Mutating a minibinder against a UspA domain-containing protein

The target is a UspA domain-containing protein from Magnoliopsida, possibly a single domain of it.

Target sequence: MEQVDRRVGVAVDFSACSLKALKWAVDNVLRDGDSLILVAVRPEGHYEEGEMQLWEKTGSPLIPVSEFSDPIIMKKYGVKPDPETLDIVNTAAKQKQACIVAVMKILWGDPREKICEAIDNIPLSCLVIGNRGLGKLKRAILGSVSNYVVNNGACPVTVVKNVDNEHH

Starting binder sequence: MRARRRAAEAAEFLVRAFTMDKEEFEREASEEFSPAIRRFILETYEKFKGEHRSPKNDREFFSYIDKLKEMVRREQ

Folding the sequences together gives this model.
């Protein structure tokens, strides 16, 4: 019996909203031998640089975790990973002794469509996605992106909700 | 165990190869991996440089990652 290593995806948007989902995935889903795939979807831009226009159509190359903090490289992709995201990913690679590969895939366009494409084409074994932080509105129990991905994604999807159940 | 750790190290190295200086890549591959593994890593690098920018290339690339991990585990 061959054991297939998993590819665990986490949808990130580099705001505070996705941090809880990422940390939850690292703490509760990620195991030794897994690959951690950060899927970031950015709005299409009006850039005139050739590679940037091509990547908006095809997606970025896979970006290794060692490059997440390089501002020259990240500027080419139009993203700026926040320090807390970098800390979570680097800690997962080192402290859990998970022996993991951590990469990022950046896509441009509609996050509903693009996250489902990533599920199919990497392919992902499972996806962790946050509930976009609209919890102050009743309909924000599931954001439009997470709801779409739950209903249309071809792999198991876990939605991490912003639950304020602990008193401190 | 040790085999799983070595396999993850090889996979991570292959992903990093696309941003490494070529001479550094070749030196580290020679120092860290058997000739068979080094050859597979180099051949995979050459196949995918400039081509893994799309979702379809990702599927194929990860199949090579899986094969690399299996090869390393069998050597352990």
């Amino acid at each position: 019996m061959e054991q297939v290593d998993r590819r665990v995806g986490v949808a990130v948007d580099f705001s505070a909203c996705s941090l809880k989902a990422l940390k939850w995935a690292v703490d509760n889903v990620l195991r030794d031998g897994d690959s951690l795939i950060l899927v970031a979807v950015r709005p299409e831009g009006h850039y005139e640089e050739g590679e940037m226009q091509l990547w908006e159509k095809t997606g970025s190359p896979l970006i290794p975790v060692s490059e997440f903090s390089d501002p020259i490289i990240m500027k080419k992709y139009g993203v700026k990973p926040d320090p807390e995201t970098l800390d979570i990913v680097n800690t997962a690679a080192k402290q859990k002794q998970a022996c993991i590969v951590a990469v990022m895939k950046i896509l441009w366009g509609d996050p509903r469509e693009k996250i489902c494409e990533a599920i199919d084409n990497i392919p992902l074994s499972c996806l962790v996605i946050g509930n976009r932080g609209l919890g102050k509105l009743k309909r924000a129990i599931l954001g439009s992106v997470s709801n779409y991905v739950v209903n249309n994604g071809a792999c198991p999807v876990t939605v991490v909700k912003n639950v304020d159940n602990e008193h401190h | 165990m040790r085999a799983r750790r070595r396999a993850a190290e090889a996979a991570e190295f292959l992903v990093r190869a696309f941003t490494m200086d070529k001479e550094e890549f070749e030196r580290e591959a020679s120092e860290e991996f058997s000739p068979a593994i080094r050859r597979f890593i180099l051949e995979t690098y050459e196949k995918f440089k400039g081509e893994h920018r799309s979702p379809k290339n990702d599927r194929e690339f990860f199949s090579y990652i899986d094969k690399l991990k299996e090869m390393v585990r069998r050597e352990q």

Every structure here is predicted, and every binding outcome is inferred from those structures rather than measured.

Step 1. Problem: What follows from mutating the starting binder's arginine 4 to asparagine? Solution: The mutation is predicted to improve binding, and this design becomes the incumbent, the base for further mutations. In helix 1, the arginine only grazes the target loop around Asp32. The shorter asparagine rests against Asp32 and hydrogen-bonds to it, which suggests a better fit. Binder Ala11 also gains contact with target Val101.

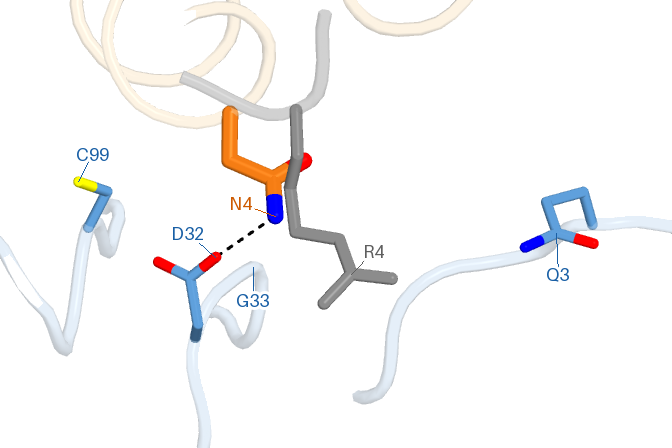
Binder arginine 4 to asparagine near target Asp32 and Gly33, with the old side chain gray, the new one orange and target residues blue. Here and below, any dashes link polar atoms that lie close in one sampled model; the description keeps to bonds found in a majority of the models.

Step 2. Problem: How does the binder fare with arginine 5 to tyrosine, aspartate 58 to leucine and arginine 73 to asparagine? Solution: The set is predicted to be deleterious, so the incumbent stays. Helix 4 gives up the salt bridges from Asp58 to target Lys105 and from Arg73 to target Asp5. Leu58 reaches target Leu62, apparently too little compensation, while binder Tyr5 only brushes target Cys99, where the arginine packed.

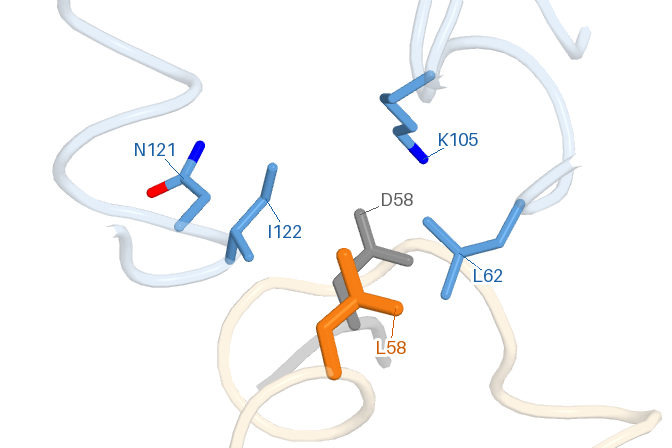
Binder aspartate 58 to leucine, with target Leu62, Lys105 and Ile122.

Step 3. Problem: What if the binder takes arginine 16 to tryptophan, arginine 53 to leucine and lysine 69 to arginine? Solution: These mutations are predicted to impair binding severely and are dropped. Arg69 keeps the lysine's links to target Asp5 and Gly33 and adds a hydrogen bond to Ser35. Binder Trp16 hydrogen-bonds to target Glu67, and binder Leu53 meets target Pro61. Although binder Asn4 and Ala11 lose packing, the contacts do not explain so large a setback.

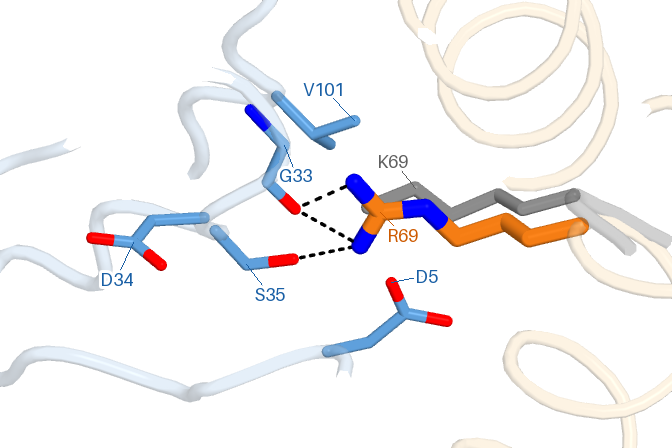
Binder lysine 69 to arginine, with target Asp5, Gly33 and Ser35.

Step 4. Problem: What comes of changing binder methionine 1 to tryptophan, alanine 8 to serine and aspartate 66 to leucine? Solution: The combination is predicted to impair binding, and the incumbent stands. Trp1 hardly engages the target, and Ser8 trades contact with target Ile100 for packing and a backbone hydrogen bond at Cys99. Binder Leu66 removes a like-charge pairing with target Asp5 but also a salt bridge to Arg7, a loss that may outweigh the gains.

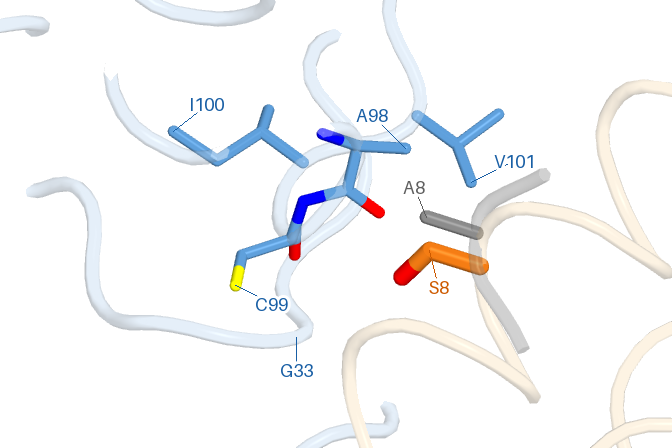
Binder alanine 8 to serine, with target Cys99 and Ile100.

Step 5. Problem: How do methionine 1 to serine, alanine 11 to glycine and phenylalanine 62 to tryptophan affect the binder? Solution: Together they are predicted to be beneficial, and all enter the incumbent. On helix 4, Trp62 retains the phenylalanine's contacts with target Arg7, Ile37, Leu62 and Ile122 and extends to Ser35 and Val103. The larger ring plausibly fills this mostly nonpolar patch better, though its effect is not isolated. Binder Ser1 adds a backbone hydrogen bond to target Asp32, while binder Gly11 loosens contact with target Val101.

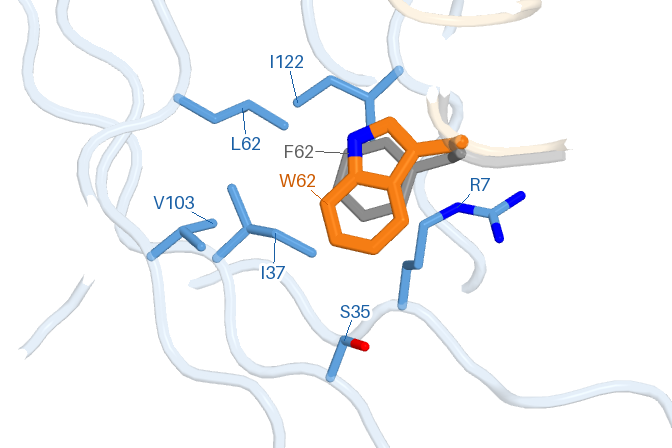
Binder phenylalanine 62 to tryptophan, with target Arg7, Ser35, Ile37, Leu62, Val103 and Ile122.

Step 6. Problem: What happens with binder glutamate 12 to leucine, valine 15 to isoleucine and arginine 38 to alanine? Solution: The set is predicted to be neutral and is not kept. Leu12 settles against target Val101, binder Ile15 keeps the valine's partners, and position 38 in helix 3 makes no lasting target contact either way. Packing lost at binder Asn4, Ser54 and Pro55 may offset the gain.

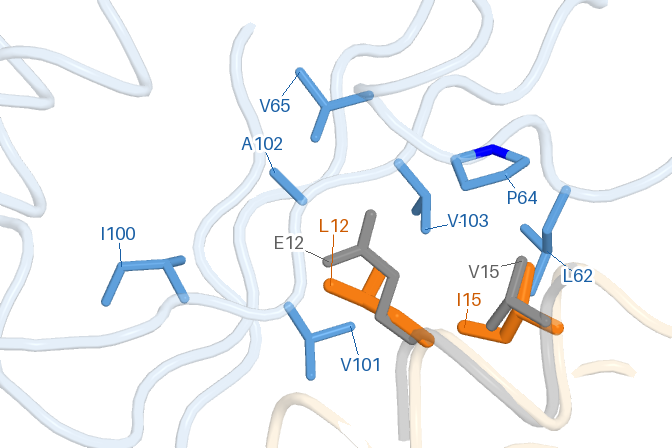
Binder valine 15 to isoleucine and glutamate 12 to leucine, with target Pro64, Val101 and Val103.

Step 7. Problem: What does binder valine 15 to isoleucine do alone? Solution: Predicted binding is essentially unchanged, so Val15 stays. Both side chains lie against target Leu62, Pro64 and Val103. The extra carbon finds no new partner, suggesting that valine already covers this hydrophobic spot.

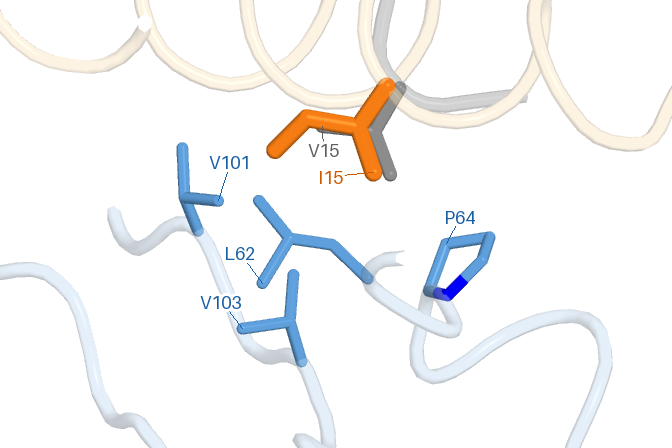
Binder valine 15 to isoleucine, with target Leu62, Pro64 and Val103.

Step 8. Problem: How does the binder respond to phenylalanine 61 to tyrosine, tryptophan 62 to glutamate and arginine 73 to histidine? Solution: These helix 4 mutations are predicted to be strongly deleterious and are discarded. No reliable bound arrangement emerges, so the new contacts are unknown. In the incumbent, Phe61 touches target Leu62, Trp62 covers the nonpolar patch, and Arg73 pairs with target Asp5. Burying a carboxylate in place of the tryptophan ring is a likely cost.

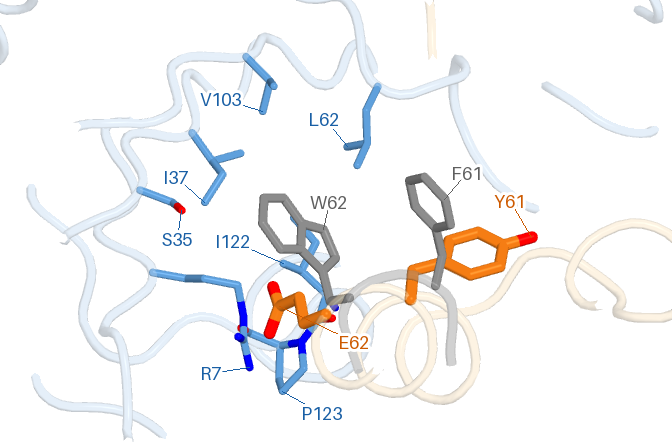
Binder tryptophan 62 to glutamate and phenylalanine 61 to tyrosine, overlaid on the incumbent's pose, with target Ile37, Leu62 and Ile122.

Step 9. Problem: What results from binder glycine 11 to alanine, valine 15 to isoleucine and serine 63 to lysine? Solution: The predicted effect is neutral, leaving the incumbent in place. Position 11 skims target Val101 with either residue, binder Ile15 again matches valine's contacts, and position 63 has no stable partner. This hints that Gly11 contributes little to the gain in step 5.

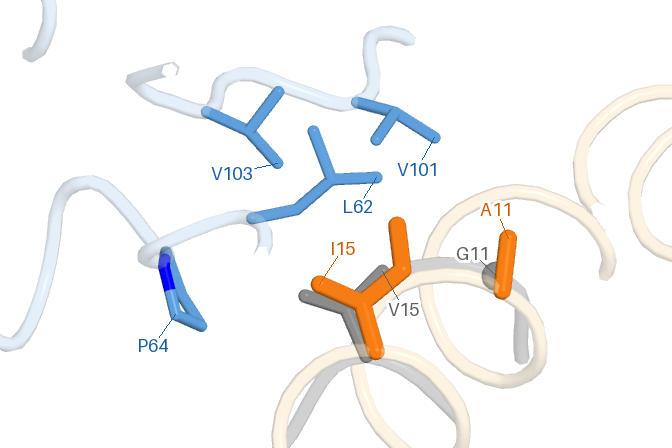
Binder valine 15 to isoleucine and glycine 11 to alanine, with target Pro64, Val101 and Val103.

Step 10. Problem: What if the binder receives threonine 19 to phenylalanine, histidine 52 to asparagine and arginine 53 to glycine? Solution: Binding is predicted to improve, and all three carry forward. In helix 1, Phe19 gives up the threonine's hydrogen bond to target Glu67 but spreads across Ile63, Pro64, Glu67 and Ile73. The binder's loop mutations shed contacts with target Leu54, Thr58 and Pro61. Broader nonpolar packing is a plausible cause, though the altered loop may also contribute.

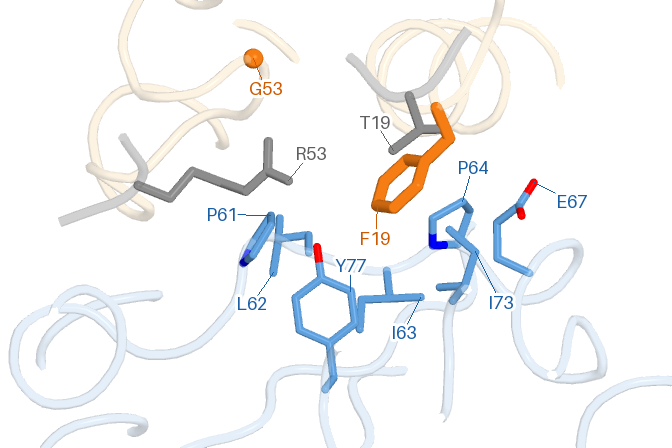
Binder threonine 19 to phenylalanine and arginine 53 to glycine, with target Pro61, Ile63, Pro64, Glu67 and Ile73.

Step 11. Problem: What is the effect of binder serine 1 to arginine, phenylalanine 61 to leucine and tryptophan 62 to glutamate? Solution: The set is predicted to impair binding greatly, and the incumbent remains. The variant cannot be placed on the target with confidence. The replaced residues supply a backbone hydrogen bond to target Asp32 and aromatic packing around target Leu62. Binder Glu62, shared with step 8, is the leading suspect, although neither step tests it alone.

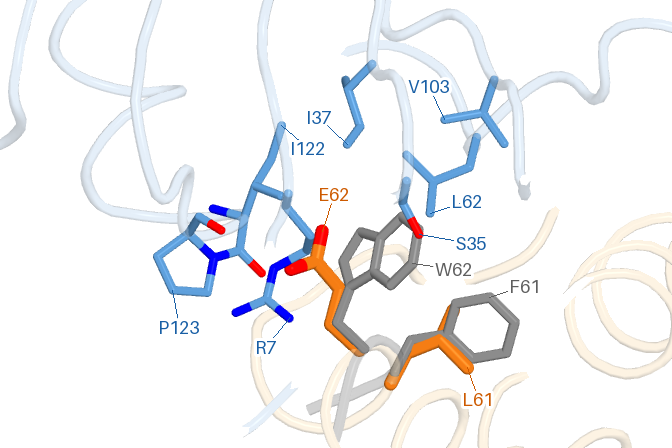
Binder tryptophan 62 to glutamate and phenylalanine 61 to leucine, overlaid on the incumbent's pose, with target Ile37, Leu62 and Ile122.

Step 12. Problem: How does the binder do with serine 1 to alanine, valine 15 to alanine and aspartate 66 to lysine? Solution: Predicted to be deleterious, the mutations are set aside. Ala15 still reaches target Pro64 but no longer Leu62 or Val103. Binder Lys66 touches target Asp5 but forfeits the salt bridge to Arg7, and the binder's N-terminal end loosens from target Asp32. Any of these losses could matter.

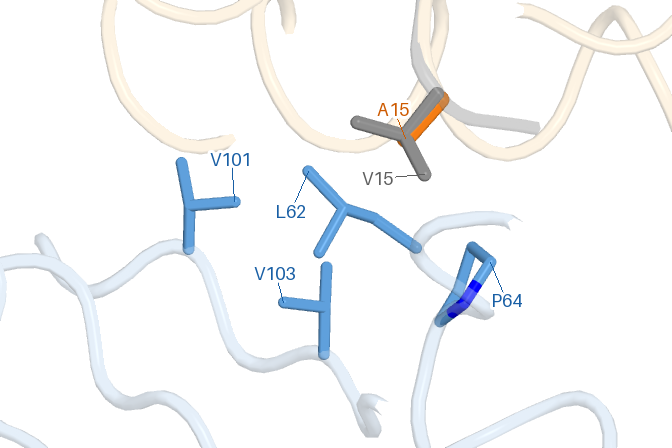
Binder valine 15 to alanine, with target Leu62, Pro64 and Val103.

Step 13. Problem: What follows from binder lysine 69 to histidine? Solution: This mutation is predicted to impair binding, so the lysine stays. From helix 4, Lys69 forms a salt bridge with target Asp5 and a hydrogen bond to the Gly33 backbone. Histidine offers only a hydrogen bond to Asp5, probably because it is shorter and mostly uncharged.

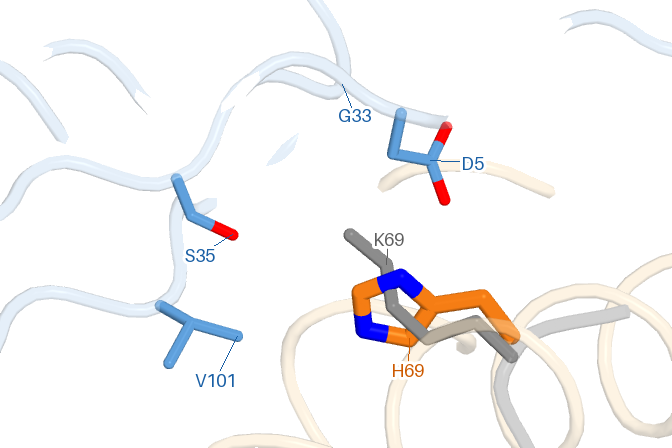
Binder lysine 69 to histidine, with target Asp5 and Gly33.

Step 14. Problem: What comes of binder glutamate 12 to leucine, lysine 49 to glycine and serine 54 to glutamate? Solution: The trio is predicted to be beneficial and gives a new incumbent. In the binder's loop, Glu54 keeps contact with target Pro61 and adds a salt bridge to Lys76 and a hydrogen bond to Tyr77. Binder Leu12 lies against target Val101, while position 49 has no persistent contact. Since Leu12 also appears in the neutral step 6, Glu54 seems the likelier contributor, but this is unproven.

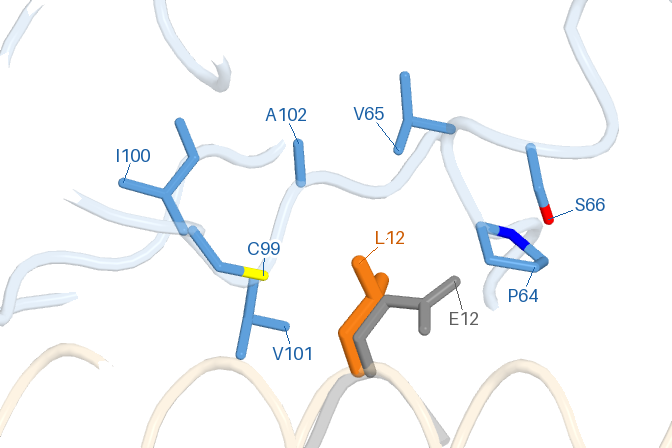
Binder glutamate 12 to leucine, with target Pro64, Ser66 and Val101.

Step 15. Problem: How do asparagine 4 to glutamate, phenylalanine 19 to glutamate and lysine 56 to isoleucine affect the binder? Solution: They are predicted to be highly deleterious and are not adopted. Glu4 loses the hydrogen bond to target Asp32, perhaps through charge repulsion. Binder Glu19 exchanges the ring's broad packing for a hydrogen bond to target Tyr77. In the binder's loop, Ile56 lacks the lysine's contact with target Thr58, and binder Glu54 loses its partners, so the damage appears widespread.

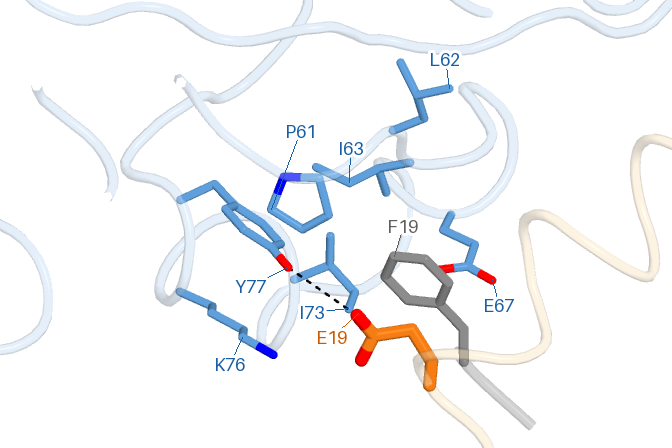
Binder phenylalanine 19 to glutamate, with target Ile63, Glu67, Ile73 and Tyr77.

Step 16. Problem: What happens with binder arginine 5 to tyrosine, arginine 16 to isoleucine and lysine 69 to asparagine? Solution: The mutations are predicted to impair binding sharply, and the incumbent holds. The original residues meet target Ala98, Pro64 and Asp5, respectively, but the variant has no dependable pose to compare. Removing the Asp5 salt bridge may contribute, as in step 13, though the size of the drop remains unexplained.

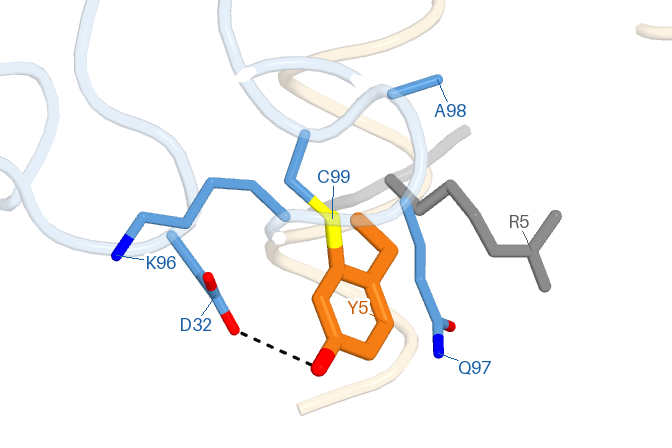
Binder arginine 5 to tyrosine, with target Gln97, Ala98 and Cys99.

Step 17. Problem: What does binder glutamate 9 to aspartate do? Solution: It is predicted to be neutral and is not retained. The shorter helix 1 side chain loses touch with target Cys99, and binder Trp62 loses contact with target Val101. Both contacts therefore seem dispensable.

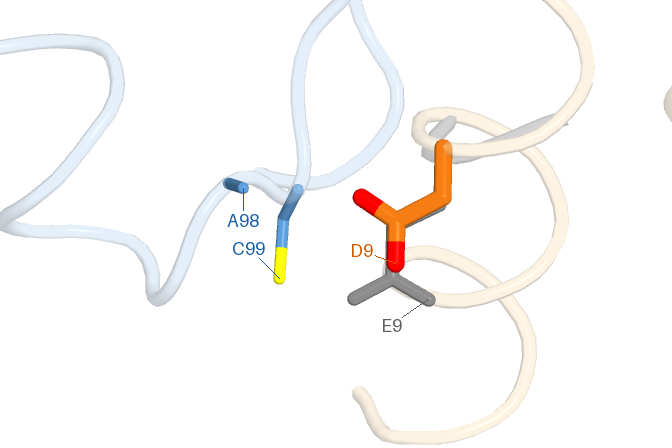
Binder glutamate 9 to aspartate, with target Ala98 and Cys99.

The best design overall is the incumbent from step 14, which combines the mutations of steps 1, 5, 10 and 14 and is predicted to bind far better than the start, with a confidently modelled interface.

Final binder sequence: SRANRRAAEAGLFLVRAFFMDKEEFEREASEEFSPAIRRFILETYEKFGGENGEPKNDREFWSYIDKLKEMVRREQ

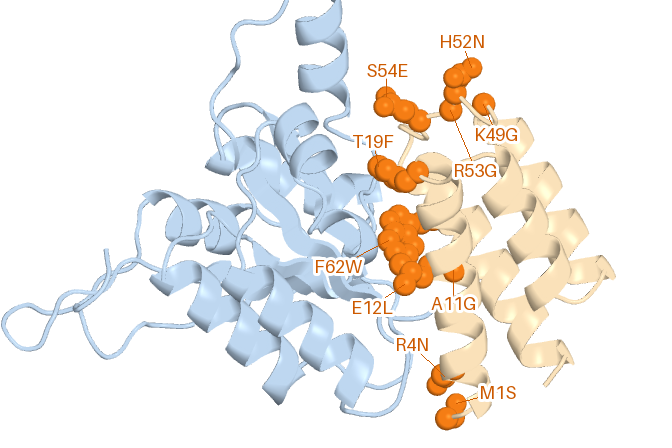
The whole final complex, with the target pale blue, the binder pale orange and side chains that differ from the start as orange spheres.

For this target, the predictions favor a nonpolar core with polar links around it. On the binder, that means a large aromatic at position 62 against target Ile37, Leu62 and Ile122, with binder Phe61 alongside. Binder position 19 suits an aromatic against target Ile63, Pro64 and Ile73, and position 15 takes valine or isoleucine about equally well.

Around the core, the favored designs pair binder Asn4 with target Asp32, and binder Lys69 and Arg73 with target Asp5. The binder's acidic Glu54, Asp58 and Asp66 meet target Lys76, Lys105 and Arg7, respectively. The predictions disfavor variants that put glutamate at binder position 19 or 62, shrink position 15 to alanine, or give up these salt bridges, although most of that evidence comes from combined mutations.